An exposed β-strand poses a chemical problem: a binder that displaces its water must replace the backbone hydrogen bonds, while also suiting the greasy and charged side chains nearby. That was the problem at this site on a DUF5753 domain-containing protein from Streptomyces. The structures here were computed, and every effect on binding came from a calculation rather than an experiment.

The target sequence: MTRQAIIHEAALRIEFGGTATTRAQLAHLLELSERDHIGLRVIPFKRGRFPGSGQSVVYATAAVPQLDTVELDATHGPEFLDTDIQLAKYRAQLDGLTDRALTPEESREFISEIARQL

The starting 70-residue minibinder: SSEKLEEFRELLEQIIENPEETTKEDMKELLTLLSDVRNESFNPASYDDTFDAALSSMIREFGIISLDLR

Co-folded model of the target and the binder:
Amino acid sequence: MTRQAIIHEAALRIEFGGTATTRAQLAHLLELSERDHIGLRVIPFKRGRFPGSGQSVVYATAAVPQLDTVELDATHGPEFLDTDIQLAKYRAQLDGLTDRALTPEESREFISEIARQL
Amino acid sequence: SSEKLEEFRELLEQIIENPEETTKEDMKELLTLLSDVRNESFNPASYDDTFDAALSSMIREFGIISLDLR
């Protein structure tokens, strides 16, 4: 299984549990980003807009294309999107964000600098 | 919780090992378990590198995850 994550700089700066907790979370994120099969890319503020509605998005690619699924966390629980049109929209969004994002190595340096500044 | 993470891992392994038997309901259940793990990962005392709980909690509002189950 391969996991790719694209996050905006804003997500790295939100201190939900205070500074020490946030620093620990960023350190853990850095460790995970170095594992095989995990890719992590950051979009800095100056490189583009945040993702859509402020909800997390999961694009799951299955072995059978008909089972590809997008999951959105809505206030009421998860919502699932699996029509060809919906999937194409989110795939295009994912590709566009990947093109604007920092490389994985640049992203690790970016996260490390944020953690240092806390 | 560790319960949801274990359920997620077991189902994920089933899907990866038996892709021809996977249903849409299996995909929805997998993604529901993932959503539950993400919502539980806001508790700092439960850092868990299984399924990248920290990653999930940090991208909840401003991120996209791509899972390739092929």
């Amino acid at each position: 299984m391969t996991r790719q994550a694209i996050i905006h700089e804003a997500a790295l700066r939100i201190e939900f549990g205070g500074t020490a907790t946030t620093r620990a979370q960023l350190a853990h994120l850095l460790e995970l980003s170095e594992r095989d099969h995990i890719g992590l890319r950051v979009i800095p503020f100056k490189r583009g807009r945040f993702p859509g509605s402020g909800q997390s998005v999961v694009y799951a690619t299955a072995a059978v294309p008909q089972l590809d699924t997008v999951e959105l966390d809505a206030t009421h629980g998860p919502e699932f999107l699996d029509t060809d049109i919906q999937l194409a929209k989110y795939r295009a969004q994912l590709d566009g964000l990947t093109d604007r994002a920092l490389t994985p190595e640049e992203s690790r340096e970016f996260i490390s600098e944020i953690a240092r500044q806390l | 919780s560790s319960e949801k993470l274990e359920e997620f891992r077991e189902l994920l392994e089933q899907i990866i090992e038996n892709p021809e038997e996977t249903t849409k309901e299996d995909m929805k259940e997998l993604l529901t378990l993932l959503s539950d793990v993400r919502n539980e990962s806001f508790n700092p005392a439960s850092y868990d590198d299984t399924f990248d709980a920290a990653l999930s909690s940090m991208i909840r509002e401003f991120g996209i995850i791509s899972l390739d189950l092929r």

The binder's strand, residues 63 to 68, paired with target strands around Q4 and V57. Its second helix lay against the target's F80, E71 and D73, and its fourth against R3, I7 and L29.

The first trial, I64V, left predicted affinity about the same. On the binder's strand, valine kept the backbone bond to the target's I6 and the packing on V57 and L97, losing Q93. The missing carbon seemed dispensable, but the starting design remained the current lead.

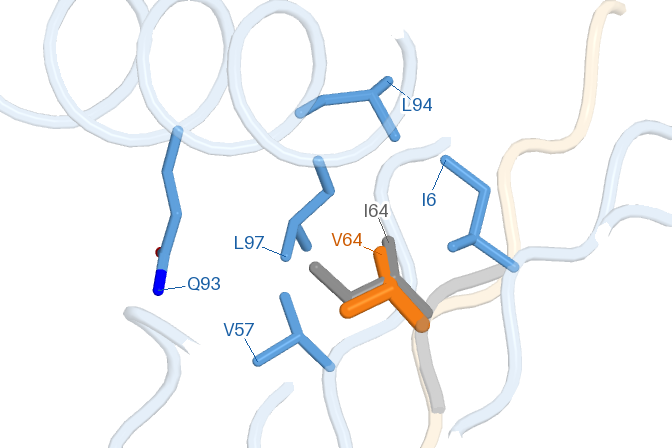
I64V near the target's I6, V57 and L97, with the old side chain gray, the new one orange and target residues blue. Each close-up shows one of several predicted models, with close polar atoms joined by dashes; only those that persist from model to model count as bonds in the text.

S66R also ranked about level. This strand position kept its backbone bond to the target's Q4, and arginine added packing on L94 and a salt bridge to D95. Perhaps the bridge only repaid the cost of ordering a flexible side chain.

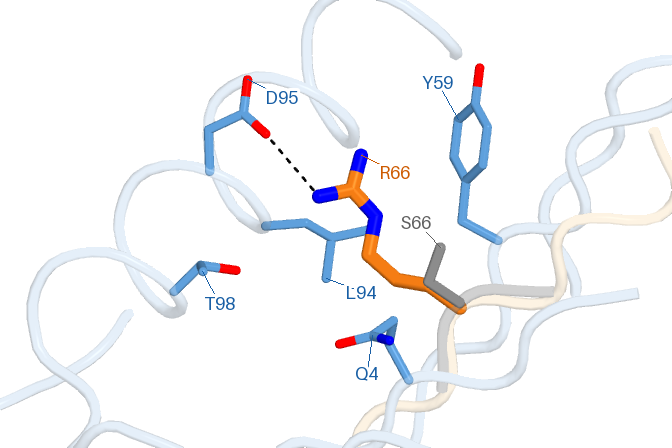
S66R near the target's Q4, L94 and D95.

Combining F51L, I59Y and I64V made no appreciable difference to predicted binding. In the fourth helix, position 51 let go of the target's R3, and position 59 traded I7 for a glancing contact with S56. Valine behaved as before.

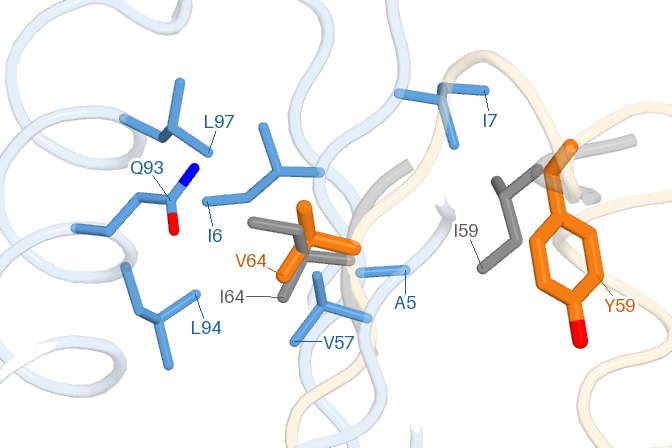
I64V and I59Y near the target's I6, I7 and V57.

With K28R, S46A and F51E, the design was predicted to bind far more tightly. Arginine in the second helix stayed on the target's F80 and added a salt bridge to D82. Glutamate left R3 for a salt bridge to R35, a hydrogen bond to H37 and packing on H37 and I38. Position 46 made no steady contact either way. Charge pairing plausibly helped, though no edit was isolated. All three entered the current lead.

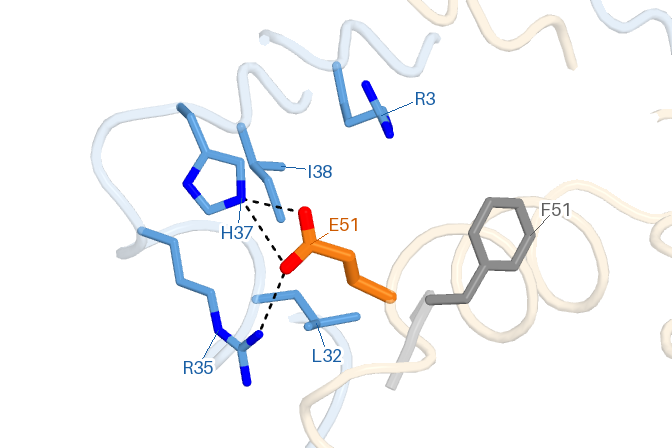
F51E near the target's R3, R35, H37 and I38.

M27A, E51G and I65F together ranked far worse, with no reliable model of the complex. The first two removed side chains that had met the target's A62 and R35, while the third put a ring into the paired strand. Any could have been responsible.

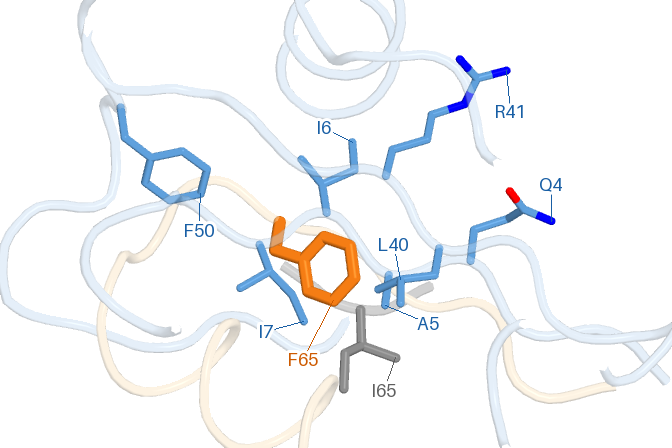
I65F near the target's A5, I7 and L40, with the variant laid onto the earlier design's pose.

For R60K with E61V, predicted affinity was essentially unchanged. In the loop before the strand, position 60 exchanged the target's F16 and Q25 for a backbone bond to S56, and position 61 moved from G54 to I14. Gains and losses may have balanced.

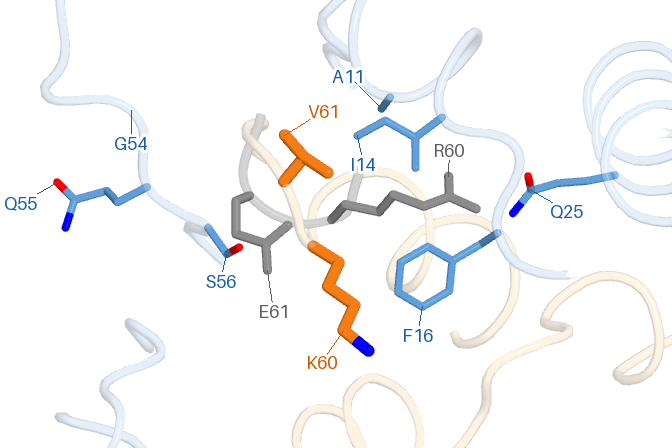
R60K and E61V near the target's I14, F16, Q25 and S56.

Y47F was expected to help. Tyrosine in the third helix had no steady target contact, whereas phenylalanine brushed the target's H28, and the binder's N39 gained a hydrogen bond to D73. Dropping the hydroxyl may have eased the ring's approach, though such light contact explained little. The edit joined the current lead.

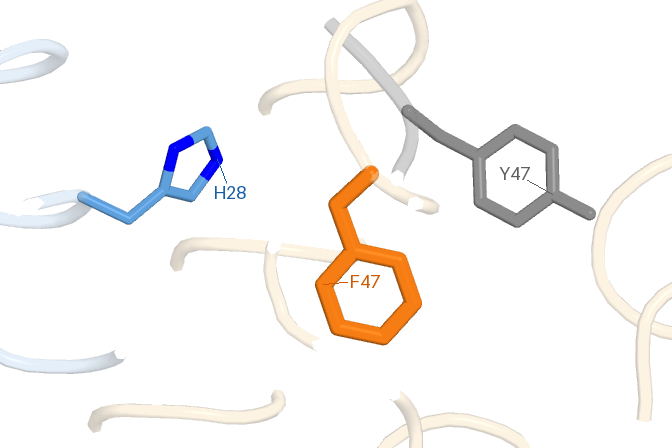
Y47F beside the target's H28.

F47Q with D48R was expected to be a much weaker binder. Both positions lost their light touch on the target's H28, and the binder's N39 bond disappeared. Losing a ring or reversing a charge might have unsettled this helix.

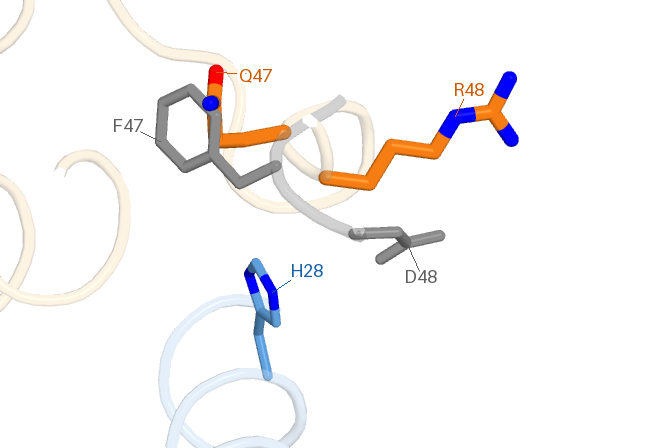
F47Q and D48R near the target's H28.

The pair I59L and R70N ranked far worse. Leucine still packed on the target's I7, but the shorter terminal asparagine held only A63, giving up T61 and A62. The binder's D68 also lost its backbone bond to R3, suggesting a looser strand end.

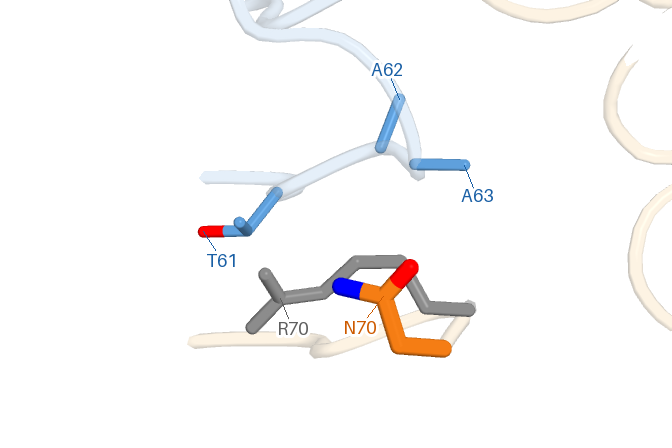
R70N near the target's T61, A62 and A63.

Predicted affinity was much lower with D52S, F62M and L67I. Serine reduced a salt bridge with the target's R3 to a hydrogen bond, and isoleucine in the strand stopped packing on R3. Methionine in the loop kept H8 and A10 but lost F50 and G54. The cost could have come from either region.

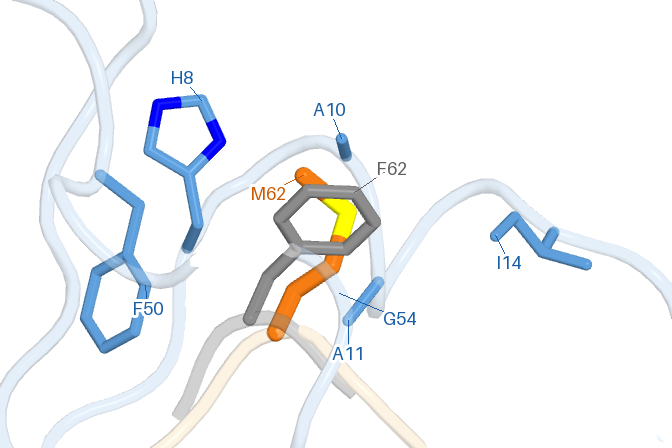
F62M near the target's H8, A10, F50 and G54.

E51F, M58D and D68V were together expected to hurt badly, and no dependable pose emerged. They removed the partner of the target's R35, put a charge where methionine had packed on Q25, H28 and L29, and altered the strand beside T2. Burying aspartate was one plausible penalty.

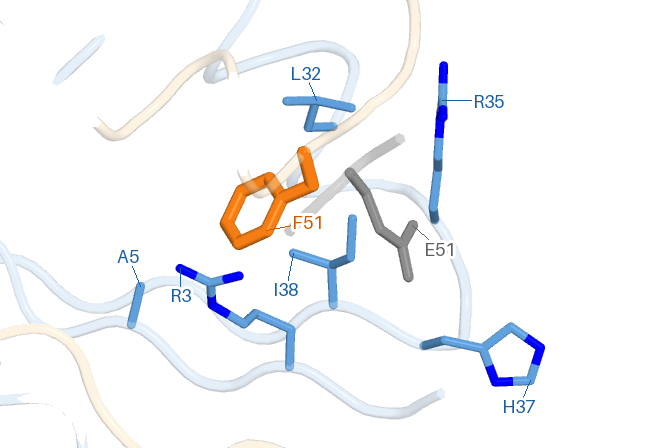
E51F near the target's R35, H37 and I38.

I59V alone was predicted to bind more weakly. Valine still packed on the target's I7, although the binder's D68 lost its bond to R3. Simple loss of packing was an unconvincing explanation, since tyrosine had left I7 without net penalty in an earlier combination.

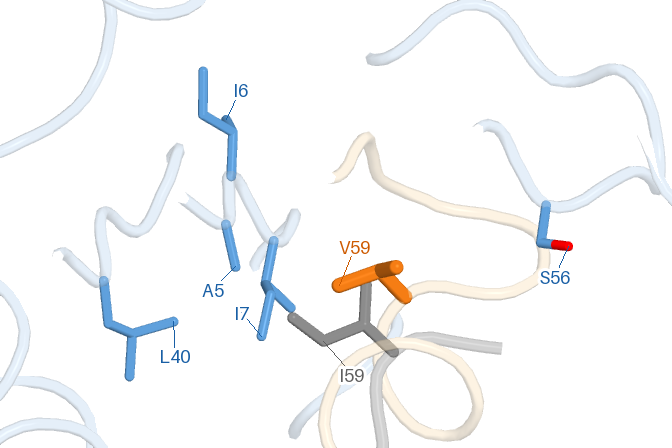
I59V near the target's A5, I7 and L40.

P44K ranked far worse. Proline in the third helix had packed on the target's Q25, while lysine found no steady partner, and the binder's L34 and N39 lost contacts too. Proline's rigid ring may have helped position this segment.

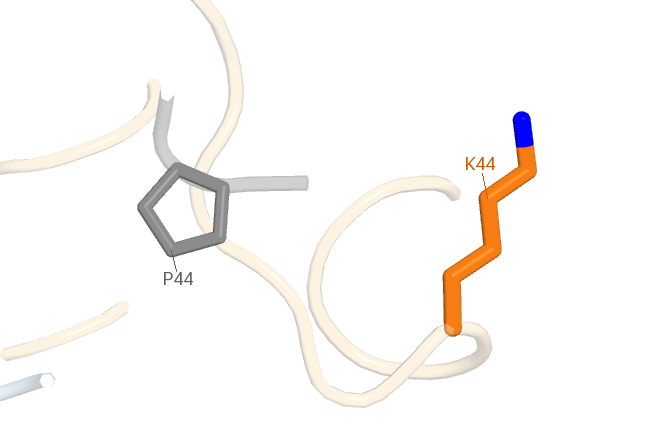
P44K, with the old binder laid onto the new pose and no target residue close enough to draw.

K24E with I59F was expected to be a far weaker binder, and its placement was uncertain. Lysine in the second helix had packed on the target's L67 and paired with D82, so glutamate might have been repelled. The effect of a ring beside I7 could not be separated.

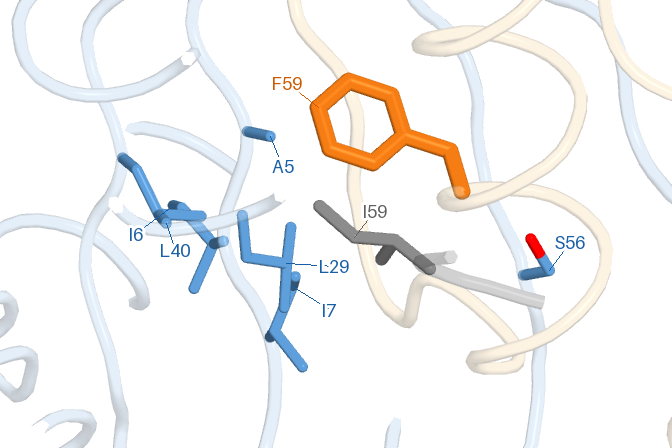
I59F near the target's I7, L29 and L40.

D52S, I65R and L69V gave much lower predicted affinity, again without a trustworthy pose. Serine removed the charge facing the target's R3, arginine put a charge into the strand paired with V57 and Y59, and valine altered the tail bonded to T61. Blame could not be assigned.

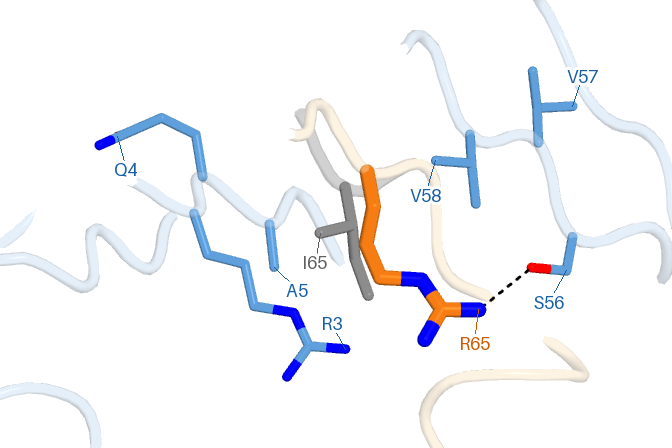
I65R near the target's A5, V57 and V58.

F62G with I65L was predicted to bind far more tightly. Glycine gave up backbone bonds to the target's H8 and G54 and packing on A10 and F50, only grazing its neighbours. Leucine kept the strand bonds to V57 and Y59 and added packing on A5, while the binder's M58 reached I7 and A11. A more flexible loop may have let the helix and strand settle, but the edits were not separated. Both entered the current lead.

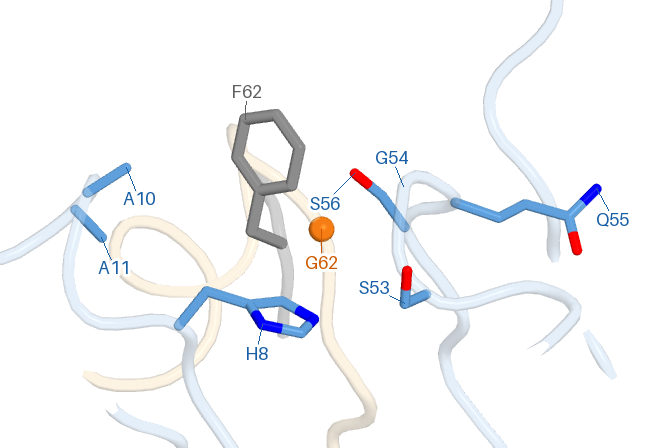
F62G near the target's H8, A10 and G54.

R28E, L55M and L69V ranked worse. Glutamate stayed on the target's F80 but lost the salt bridge to D82. Methionine kept leucine's contacts with R3 and I38, and valine added A62. Charge mismatch was a plausible cause, though not isolated.

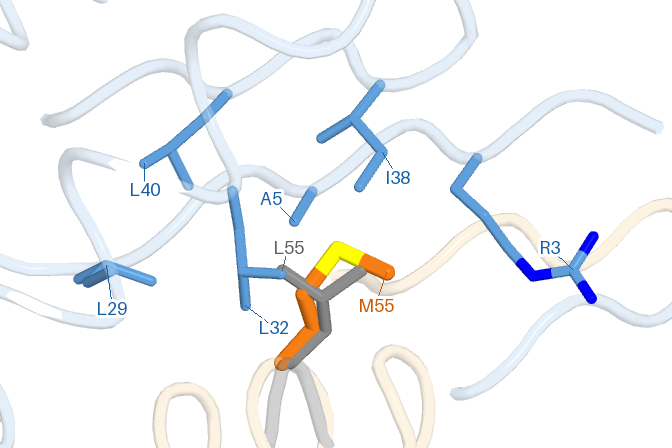
L55M near the target's R3, L32 and I38.

The best design overall therefore carried K28R, S46A, Y47F, F51E, F62G and I65L. It ranked far better than the start, with a confidently modelled interface.

Its sequence: SSEKLEEFRELLEQIIENPEETTKEDMRELLTLLSDVRNESFNPAAFDDTEDAALSSMIREGGILSLDLR

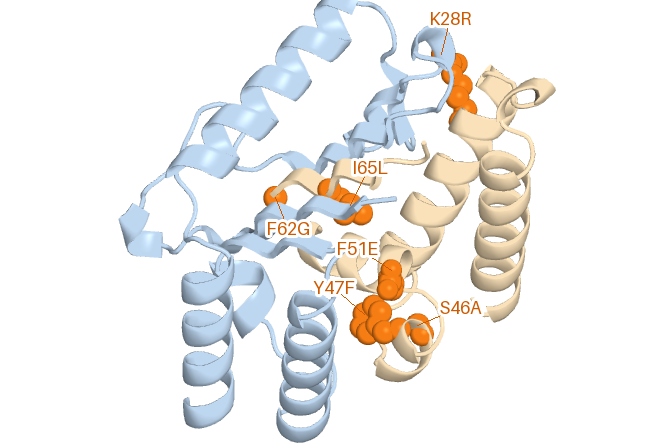
The final complex, with the target pale blue, the binder pale orange and side chains changed from the start as orange spheres.

What did this target want? The predictions favored a binder strand at 63 to 68 paired on both edges, with an aliphatic residue at 64 against the target's V57 and L97, and leucine at 65 against A5, together with glycine at 62. They favored positive side chains at binder positions 24, 28 and 38, facing the target's D82, E71 and D73, and acids at 51 and 52, facing R35 and R3. The binder's L31, L55 and M58 supplied nonpolar packing, although L31 was never varied.

The clearest single-edit preferences were proline over lysine at 44, phenylalanine over tyrosine at 47, and isoleucine over valine at 59. The predictions argued against acids at 24, 28 or 58, serine at 52, and a ring or charge at 65, though each of those warnings came only from combined edits.